User: How does a nanobody grip a helical surface where greasy side chains, which favor burial, lie among charged ones that need water or a polar partner? The target is a Complex 1 LYR protein domain-containing protein from Oomycota.

Target: MTGIGLRREVLALYRDVLRVAKDFPDRSIGRKLQYNARELLRLRRRESNAARIQTHLEEGRDALRVYQVLQNDPELLTAIKRKKTPIADAKK

Starting nanobody: QVQLQESGGGLVQPGGSLRLSCAASGFTFGNSYMSWVRQAPGEGREWVSGIRWSSGSTDYADSVKGRFTIARDNVKNTLYLLMDSLKSDDTAVYYCAKSQPFFDLPALGVYVSWGQGTQVTVSS

The predicted pose of the binder on its target:
């Protein structure tokens, strides 16, 4: 990606996301997350604008937190899968 | 600035059909995950359908599967929702929404952009 510090943070983030995806309790959800993470890394690997990279890191860290909660809470995951209500409006 | 504008709503009878459109300005859809989300009077927002723009992969809520079709037009930079066999339960304001790229799970929509909505009313 770009910059020595940001590059390291990006790689660590995607590693963590892929780990959560690999071990995710719902196989279909895990495979979607794995695919999305790999595609986003591939598409963004030439990004050099620091502000855009920081935004991508924030997106990924937010996603990681949500998936980690769901990974460790089977009842919440089941409820989420049954209900089709959006969880949050992150930005306008 | 990302702006989304829905259109195509209206009043239809049960069993009828409508096509909703969502036009974007200020961006191309690229590798975005785009969704239709609806809100009936007095209720929370309900995810209806989504599409990963880059791959064309689609997903639908069980309540609309087989009746609704989400579609894209890269040339017109426009997202569509084709609604067939409409029921009174489909009455709602329909929103076009852009998700954060990691979230193509229906219930985990972290929506970063929304349109103003278009009203769909299904009544006999």

Expert: It has to match both shape and chemistry. All structures and binding effects here are predictions and may be mistaken. Numbering is sequential along each chain, without an antibody scheme. Each round edits the baseline, the best binder so far.

User: What does N31→D + A107→G + Y111→D do?

Expert: Position 31 is in CDR1 and the others in CDR3; the start has no reliable pose to show their contacts. The variant comes out behind in the prediction. It is also unplaced, leaving the cause unknown.

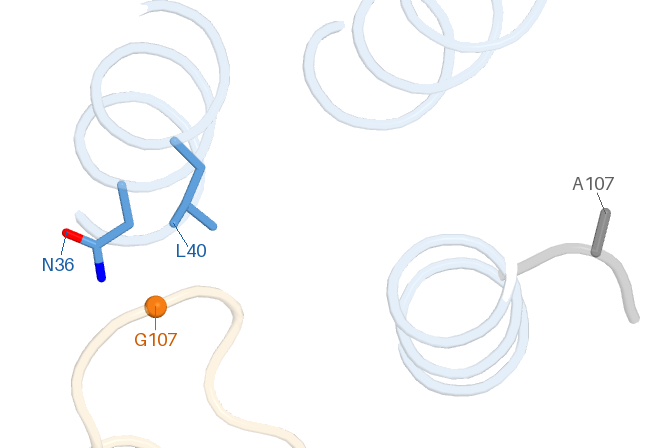
A107→G near target N36 and L40, old binder overlaid on the new pose, with the old side chain gray, the new orange and target residues blue. Only one of the repeated predictions is pictured each time, with dashes for its possible hydrogen bonds; the text follows the consensus of the predictions, so the two can differ.

User: And F103→L + Y111→R?

Expert: Neither CDR3 residue has known partners yet. The prediction puts this pair behind the start, with no dependable pose to explain why.

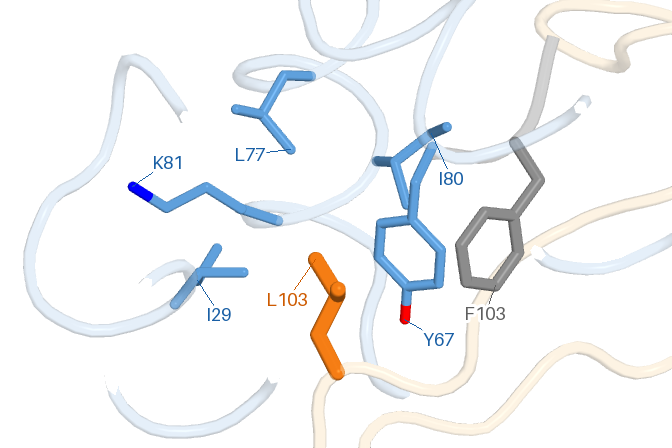
F103→L near target I29, Y67 and I80, old binder overlaid on the new pose.

User: What about D104→Y + A107→M + Y111→H?

Expert: These CDR3 residues likewise lack assignable contacts. The design comes out behind, and its placement stays too uncertain to interpret.

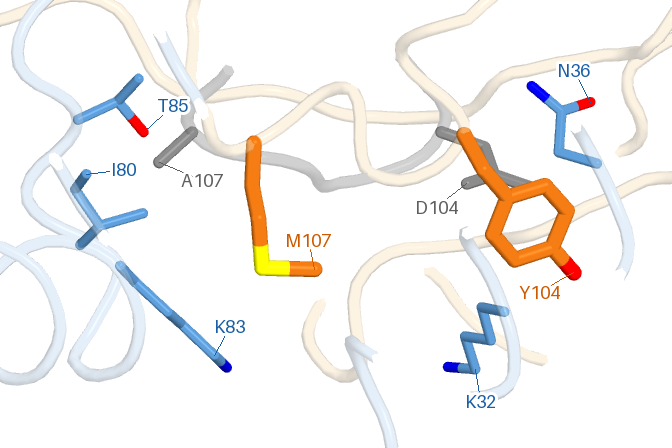
D104→Y + A107→M with target K32, N36 and I80.

User: How does S32→Y + Y111→F fare?

Expert: This edits CDR1 and CDR3 of the same unplaced start. It comes out far ahead in the prediction and becomes the baseline. Binder Y32 lies against target E59 and hydrogen-bonds to it, while binder F111 rests on target A88. Tyrosine's longer reach may help anchor the pose, though either edit could be responsible.

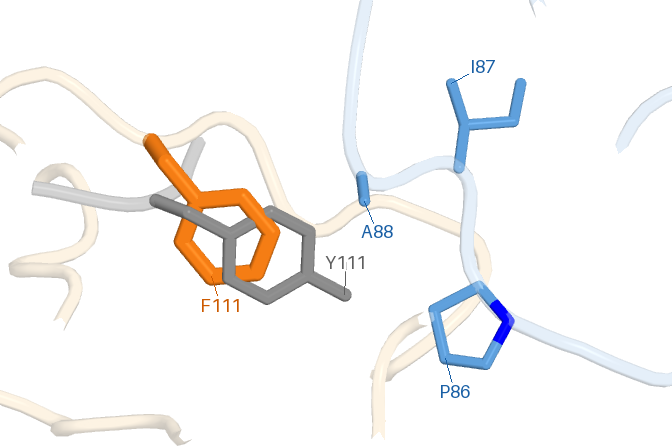
Y111→F with target P86, I87 and A88.

User: What happens with W53→T + F103→I + A107→F?

Expert: In CDR2, W53 covers target N36, E39, L40 and L43, hydrogen-bonding to E39. F103 meets target A63, V66 and Y67, and A107 meets I80. The trio falls behind in the prediction. The pose moves, T53 and I103 hold nothing steadily, and F107 only grazes target I80. Losing two aromatic surfaces probably costs packing.

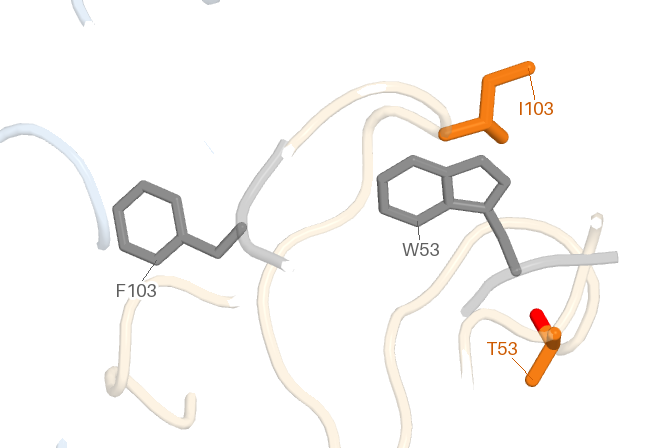
W53→T + F103→I, old binder overlaid on the new pose, with no target residue near enough to draw.

User: And N31→Y + S99→N?

Expert: N31 touches target R44; S99, in CDR3, has no steady partner. This pair comes out ahead, and both edits join the baseline. Y31 lies along target L43 and R44 and hydrogen-bonds to E47, while N99 stays unengaged. A ring with a polar tip plausibly suits this mixed patch, although its effect is not isolated.

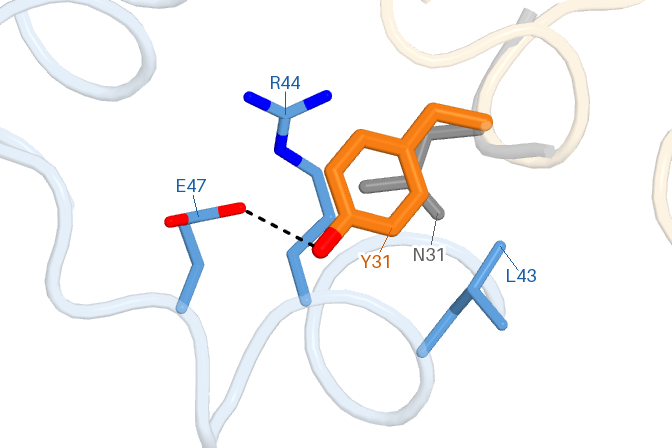
N31→Y with target L43, R44 and E47.

User: What of Y32→I + S54→G + A107→P?

Expert: Y32 bonds to target E59, S54 in CDR2 has no regular contact, and A107 touches target I80. The result is far behind in the prediction. In a shifted pose, I32 meets target L40 and P107 meets I80 and K81, but binder Y31 loses its patch. Disrupting both CDR1 anchors is a likely cause.

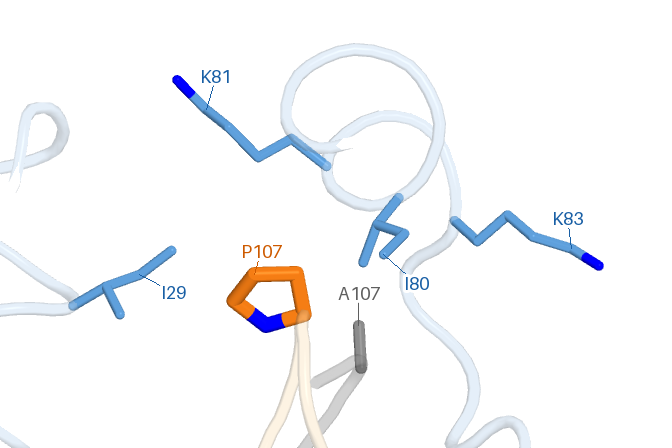
A107→P with target I29, I80 and K81.

User: How about G30→Y + F102→Y + A107→L?

Expert: G30, in CDR1, skims target L43, and A107 sits against I80. F102, in CDR3, nestles among target Y14, V17, L33, A37, L40 and G60. This variant lands far behind. Y30 gains packing against target L43 and L107 finds other partners, but Y102 leaves target Y14 and L33, and salt bridges to E39 and E59 disappear. The greasy pocket may accommodate a hydroxyl poorly.

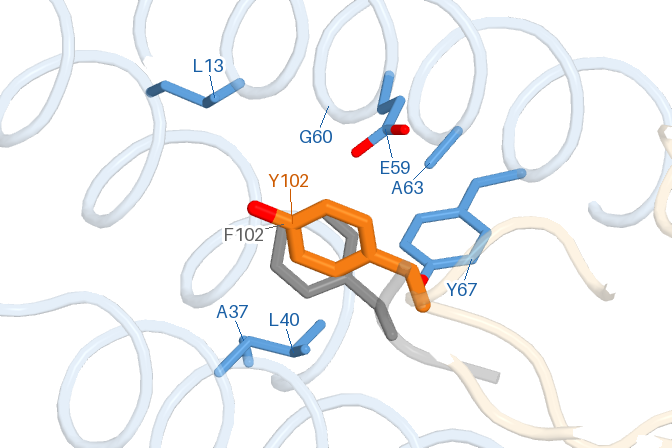
F102→Y with target A37, L40, G60 and A63.

User: What does Q100→A + A107→I + G109→P give?

Expert: Within CDR3, Q100 contacts target D62 and A63, A107 contacts I80, and G109 brushes I87. The prediction puts it ahead, so all three enter the baseline. A100 disengages, I107 meets target K81, and binder P109 and F111 form backbone hydrogen bonds with target A88, F111 also with A90. Proline may stiffen the loop into a pairing shape, but the credit cannot be divided.

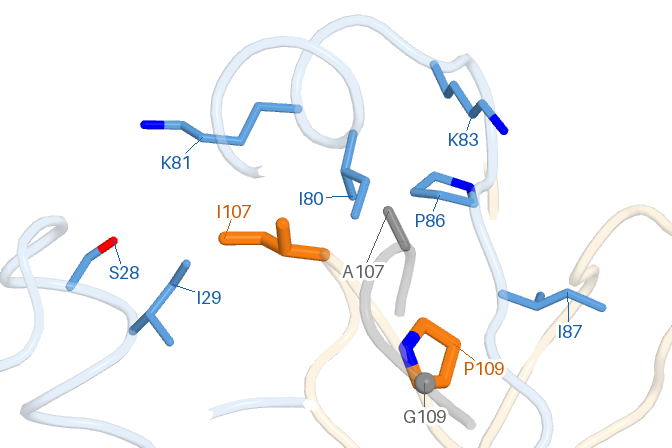
A107→I + G109→P with target I80, K81, P86 and I87.

User: And G30→M + L108→Y?

Expert: G30 hardly reaches target L43, while L108 in CDR3 sits against target L70 and I80. The pair comes out far behind. M30 adds little, Y108 moves to target T85, and the pose changes, separating binder V110 from target A88 and A90. Tyrosine may be too bulky for leucine's place.

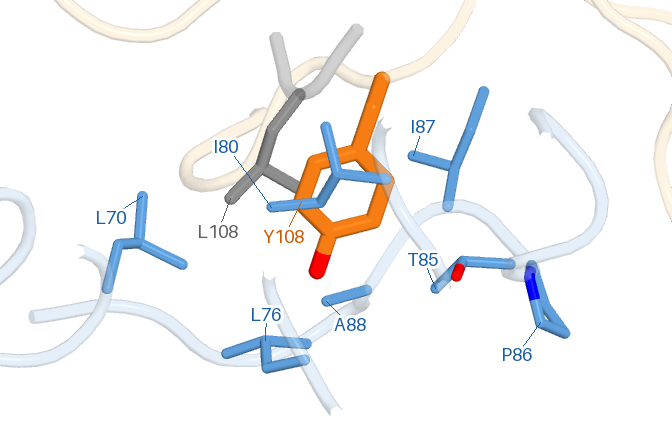
L108→Y with target L70, I80 and T85.

User: What about F103→A + L105→Q?

Expert: Both CDR3 residues touch target Y67; F103 also meets target A63, and L105 meets I29 and K32. In the prediction, this ends up behind. A103 makes a backbone hydrogen bond to target Y67, and Q105 just grazes K32, probably too little to replace the nonpolar packing.

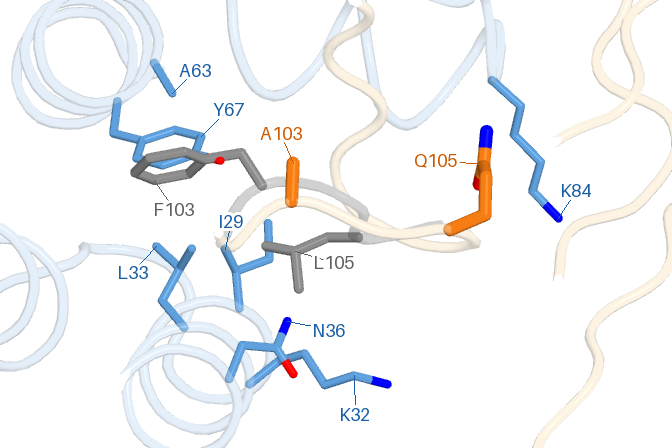
F103→A + L105→Q with target I29, K32, A63 and Y67.

User: How does F102→D + D104→Y do?

Expert: F102 fills the greasy pocket, and D104 hydrogen-bonds to target N36. The variant falls far behind. D102 has no lasting contact, Y104 merely brushes N36, and the binder shifts. Burying a carboxylate is costly, which may explain why position 102 leaves the pocket.

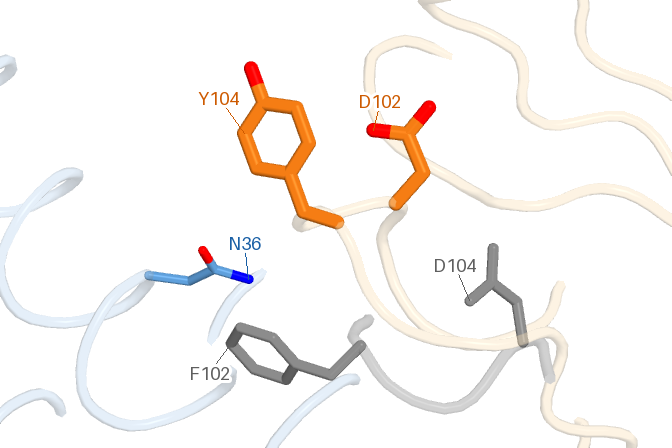
F102→D + D104→Y near target N36, old binder overlaid on the new pose.

User: And Y31→F + D104→W?

Expert: Y31 hydrogen-bonds to target E47, and D104 to target N36. The prediction leaves this far behind, without a trustworthy pose. Removing both polar groups could matter, but there are no contacts to confirm it.

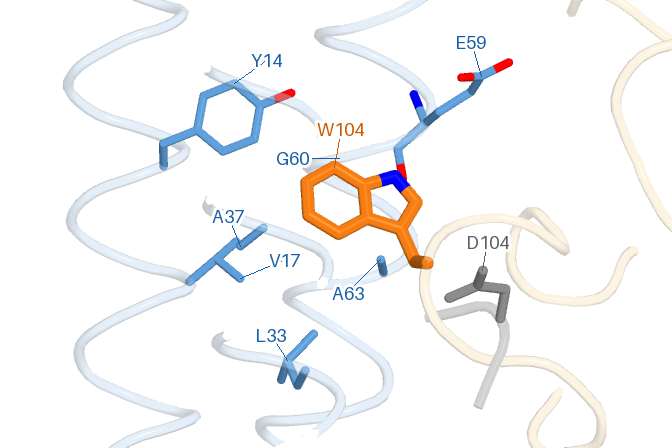
D104→W with target Y14, V17, L33 and A37.

User: What comes of Y31→V + F103→L?

Expert: Y31 spans target L43, R44 and E47; F103 rests on target A63 and Y67. This comes out far behind and cannot be placed reliably. Smaller side chains may underfill both sites, though that is conjecture.

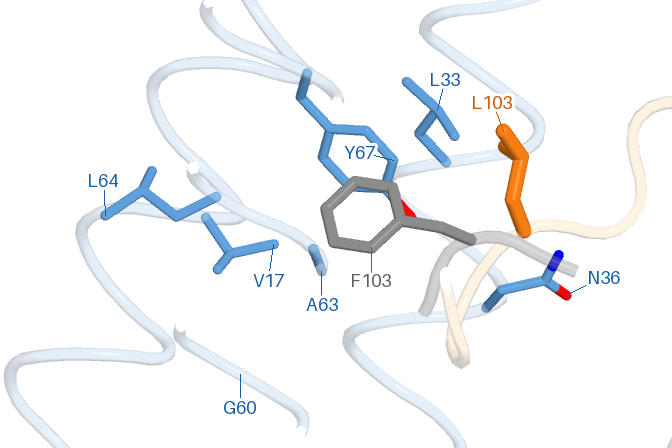
F103→L with target L33, A63 and Y67.

User: What about Y32→S + R52→S + W53→T?

Expert: Y32 holds target E59, and W53 covers the helix around target E39. Binder R52, in CDR2, lies on target Y35, bonds to N36 and salt-bridges E39, despite the nearby positive K32. The design comes out behind. Both serines disengage, and T53 scarcely reaches target L43. New hydrogen bonds from binder T28 to target E47 and R52 apparently cannot compensate.

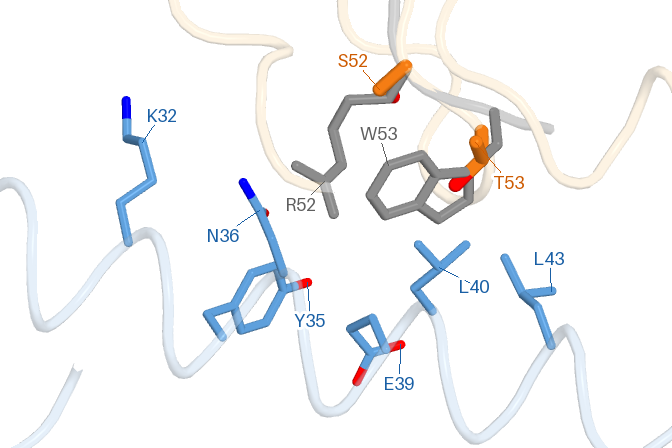
R52→S + W53→T with target Y35, N36, E39 and L43.

User: And F103→W + V110→Y?

Expert: F103 contacts target A63 and Y67, and V110 in CDR3 contacts target A88 and A90. The prediction places it behind. W103 now meets target L33 and Y67, and Y110 meets V66 and K91. Binder F111 loses its backbone bond to target A90, suggesting the extra bulk disturbs the pairing.

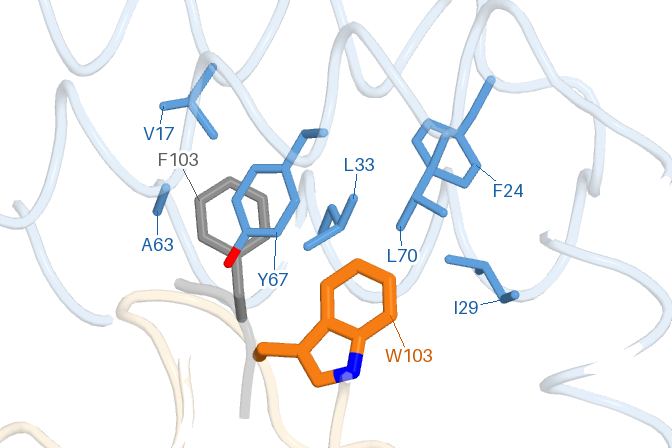
F103→W with target L33, A63 and Y67.

User: How about S54→Y + L108→G?

Expert: S54 skims target L43, while L108 covers target L70 and I80. This lands far behind, with no credible pose. Glycine might remove packing and loosen the loop, or tyrosine might crowd CDR2.

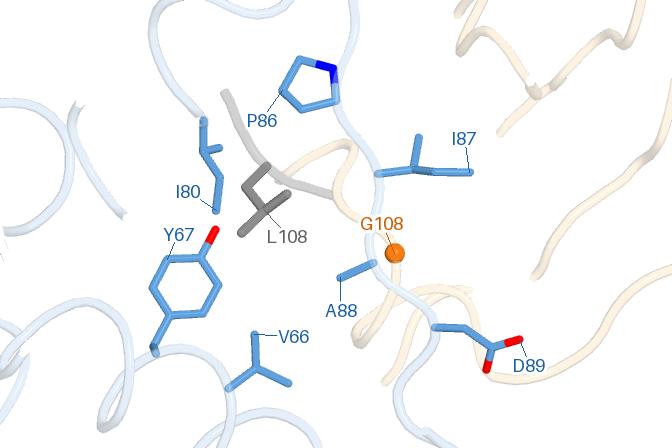
L108→G near target Y67, I80 and I87, the variant overlaid on the baseline pose.

User: What does R52→F + D104→T change?

Expert: Both old residues bond to target N36, and binder R52 also engages target Y35 and E39. The pair comes out far behind in the prediction. T104 keeps its bond, but F52 retains only Y35, and binder W53 loses its bond to E39. Leaving that acid without these partners probably outweighs any relief of repulsion near target K32.

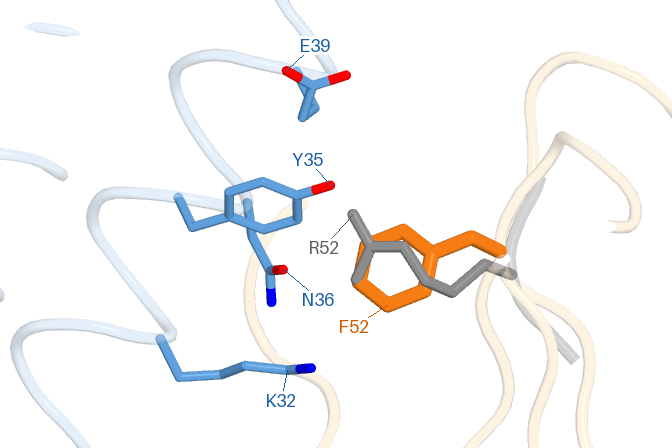
R52→F with target K32, Y35, N36 and E39.

User: And Y31→F + L105→G?

Expert: Y31 holds target L43, R44 and E47; L105 contacts target I29, K32 and Y67. The variant ends up far behind. F31 packs against target L40, L43 and R44 but cannot bond to E47, G105 disengages, and the shifted pose breaks binder R52's salt bridge. Either the missing hydroxyl or the missing leucine could be responsible.

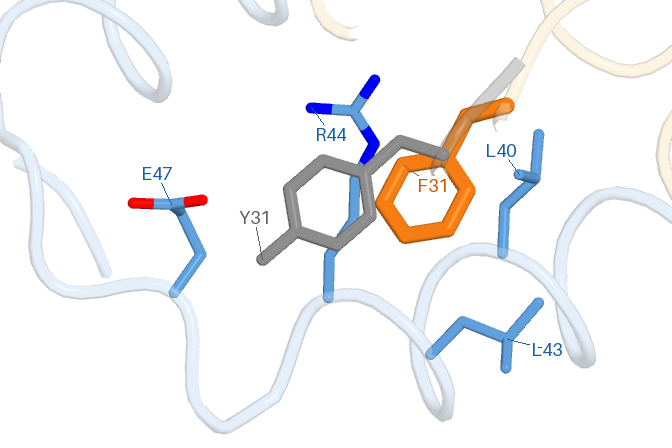
Y31→F with target L40, L43, R44 and E47.

User: Which design is best overall?

Expert: The one carrying N31→Y + S32→Y + S99→N + Q100→A + A107→I + G109→P + Y111→F. It comes out far ahead of the start in the prediction, with moderate confidence in its interface.

Final nanobody: QVQLQESGGGLVQPGGSLRLSCAASGFTFGYYYMSWVRQAPGEGREWVSGIRWSSGSTDYADSVKGRFTIARDNVKNTLYLLMDSLKSDDTAVYYCAKNAPFFDLPILPVFVSWGQGTQVTVSS

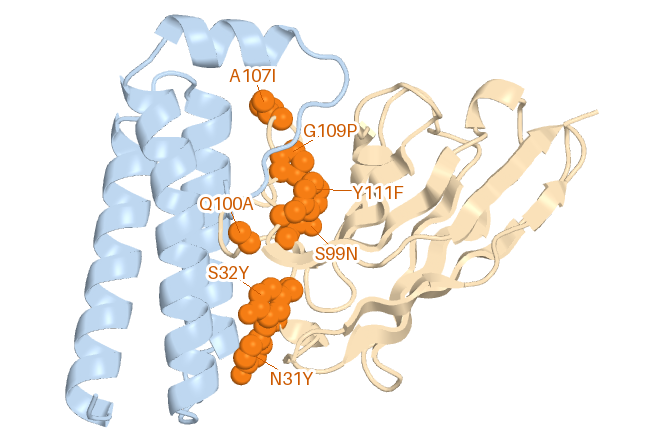
The whole final complex, target pale blue and binder pale orange, with side chains that differ from the start as orange spheres.

User: So what does this target want from a binder?

Expert: The predictions favor a nonpolar CDR3 core: binder F102 in the pocket around target V17 and L33, F103 and L105 against target Y67, and L108 on target L70 and I80. Alongside it, binder P109 and F111 pair with the target backbone around A88.

At the rim, they favor side chains that both pack and hydrogen-bond: binder Y31 toward target E47, Y32 toward E59, and binder R52 and W53 toward target E39. Binder K98 adds a salt bridge to target E59, and binder D104 bonds to target N36.

Because edits come in groups, the warnings are tentative. The predictions disfavor polarity at binder position 102, resizing 103 or 108, shrinking 105, bulky rings at 104, and stripping the rim of the groups that partner the target's acids.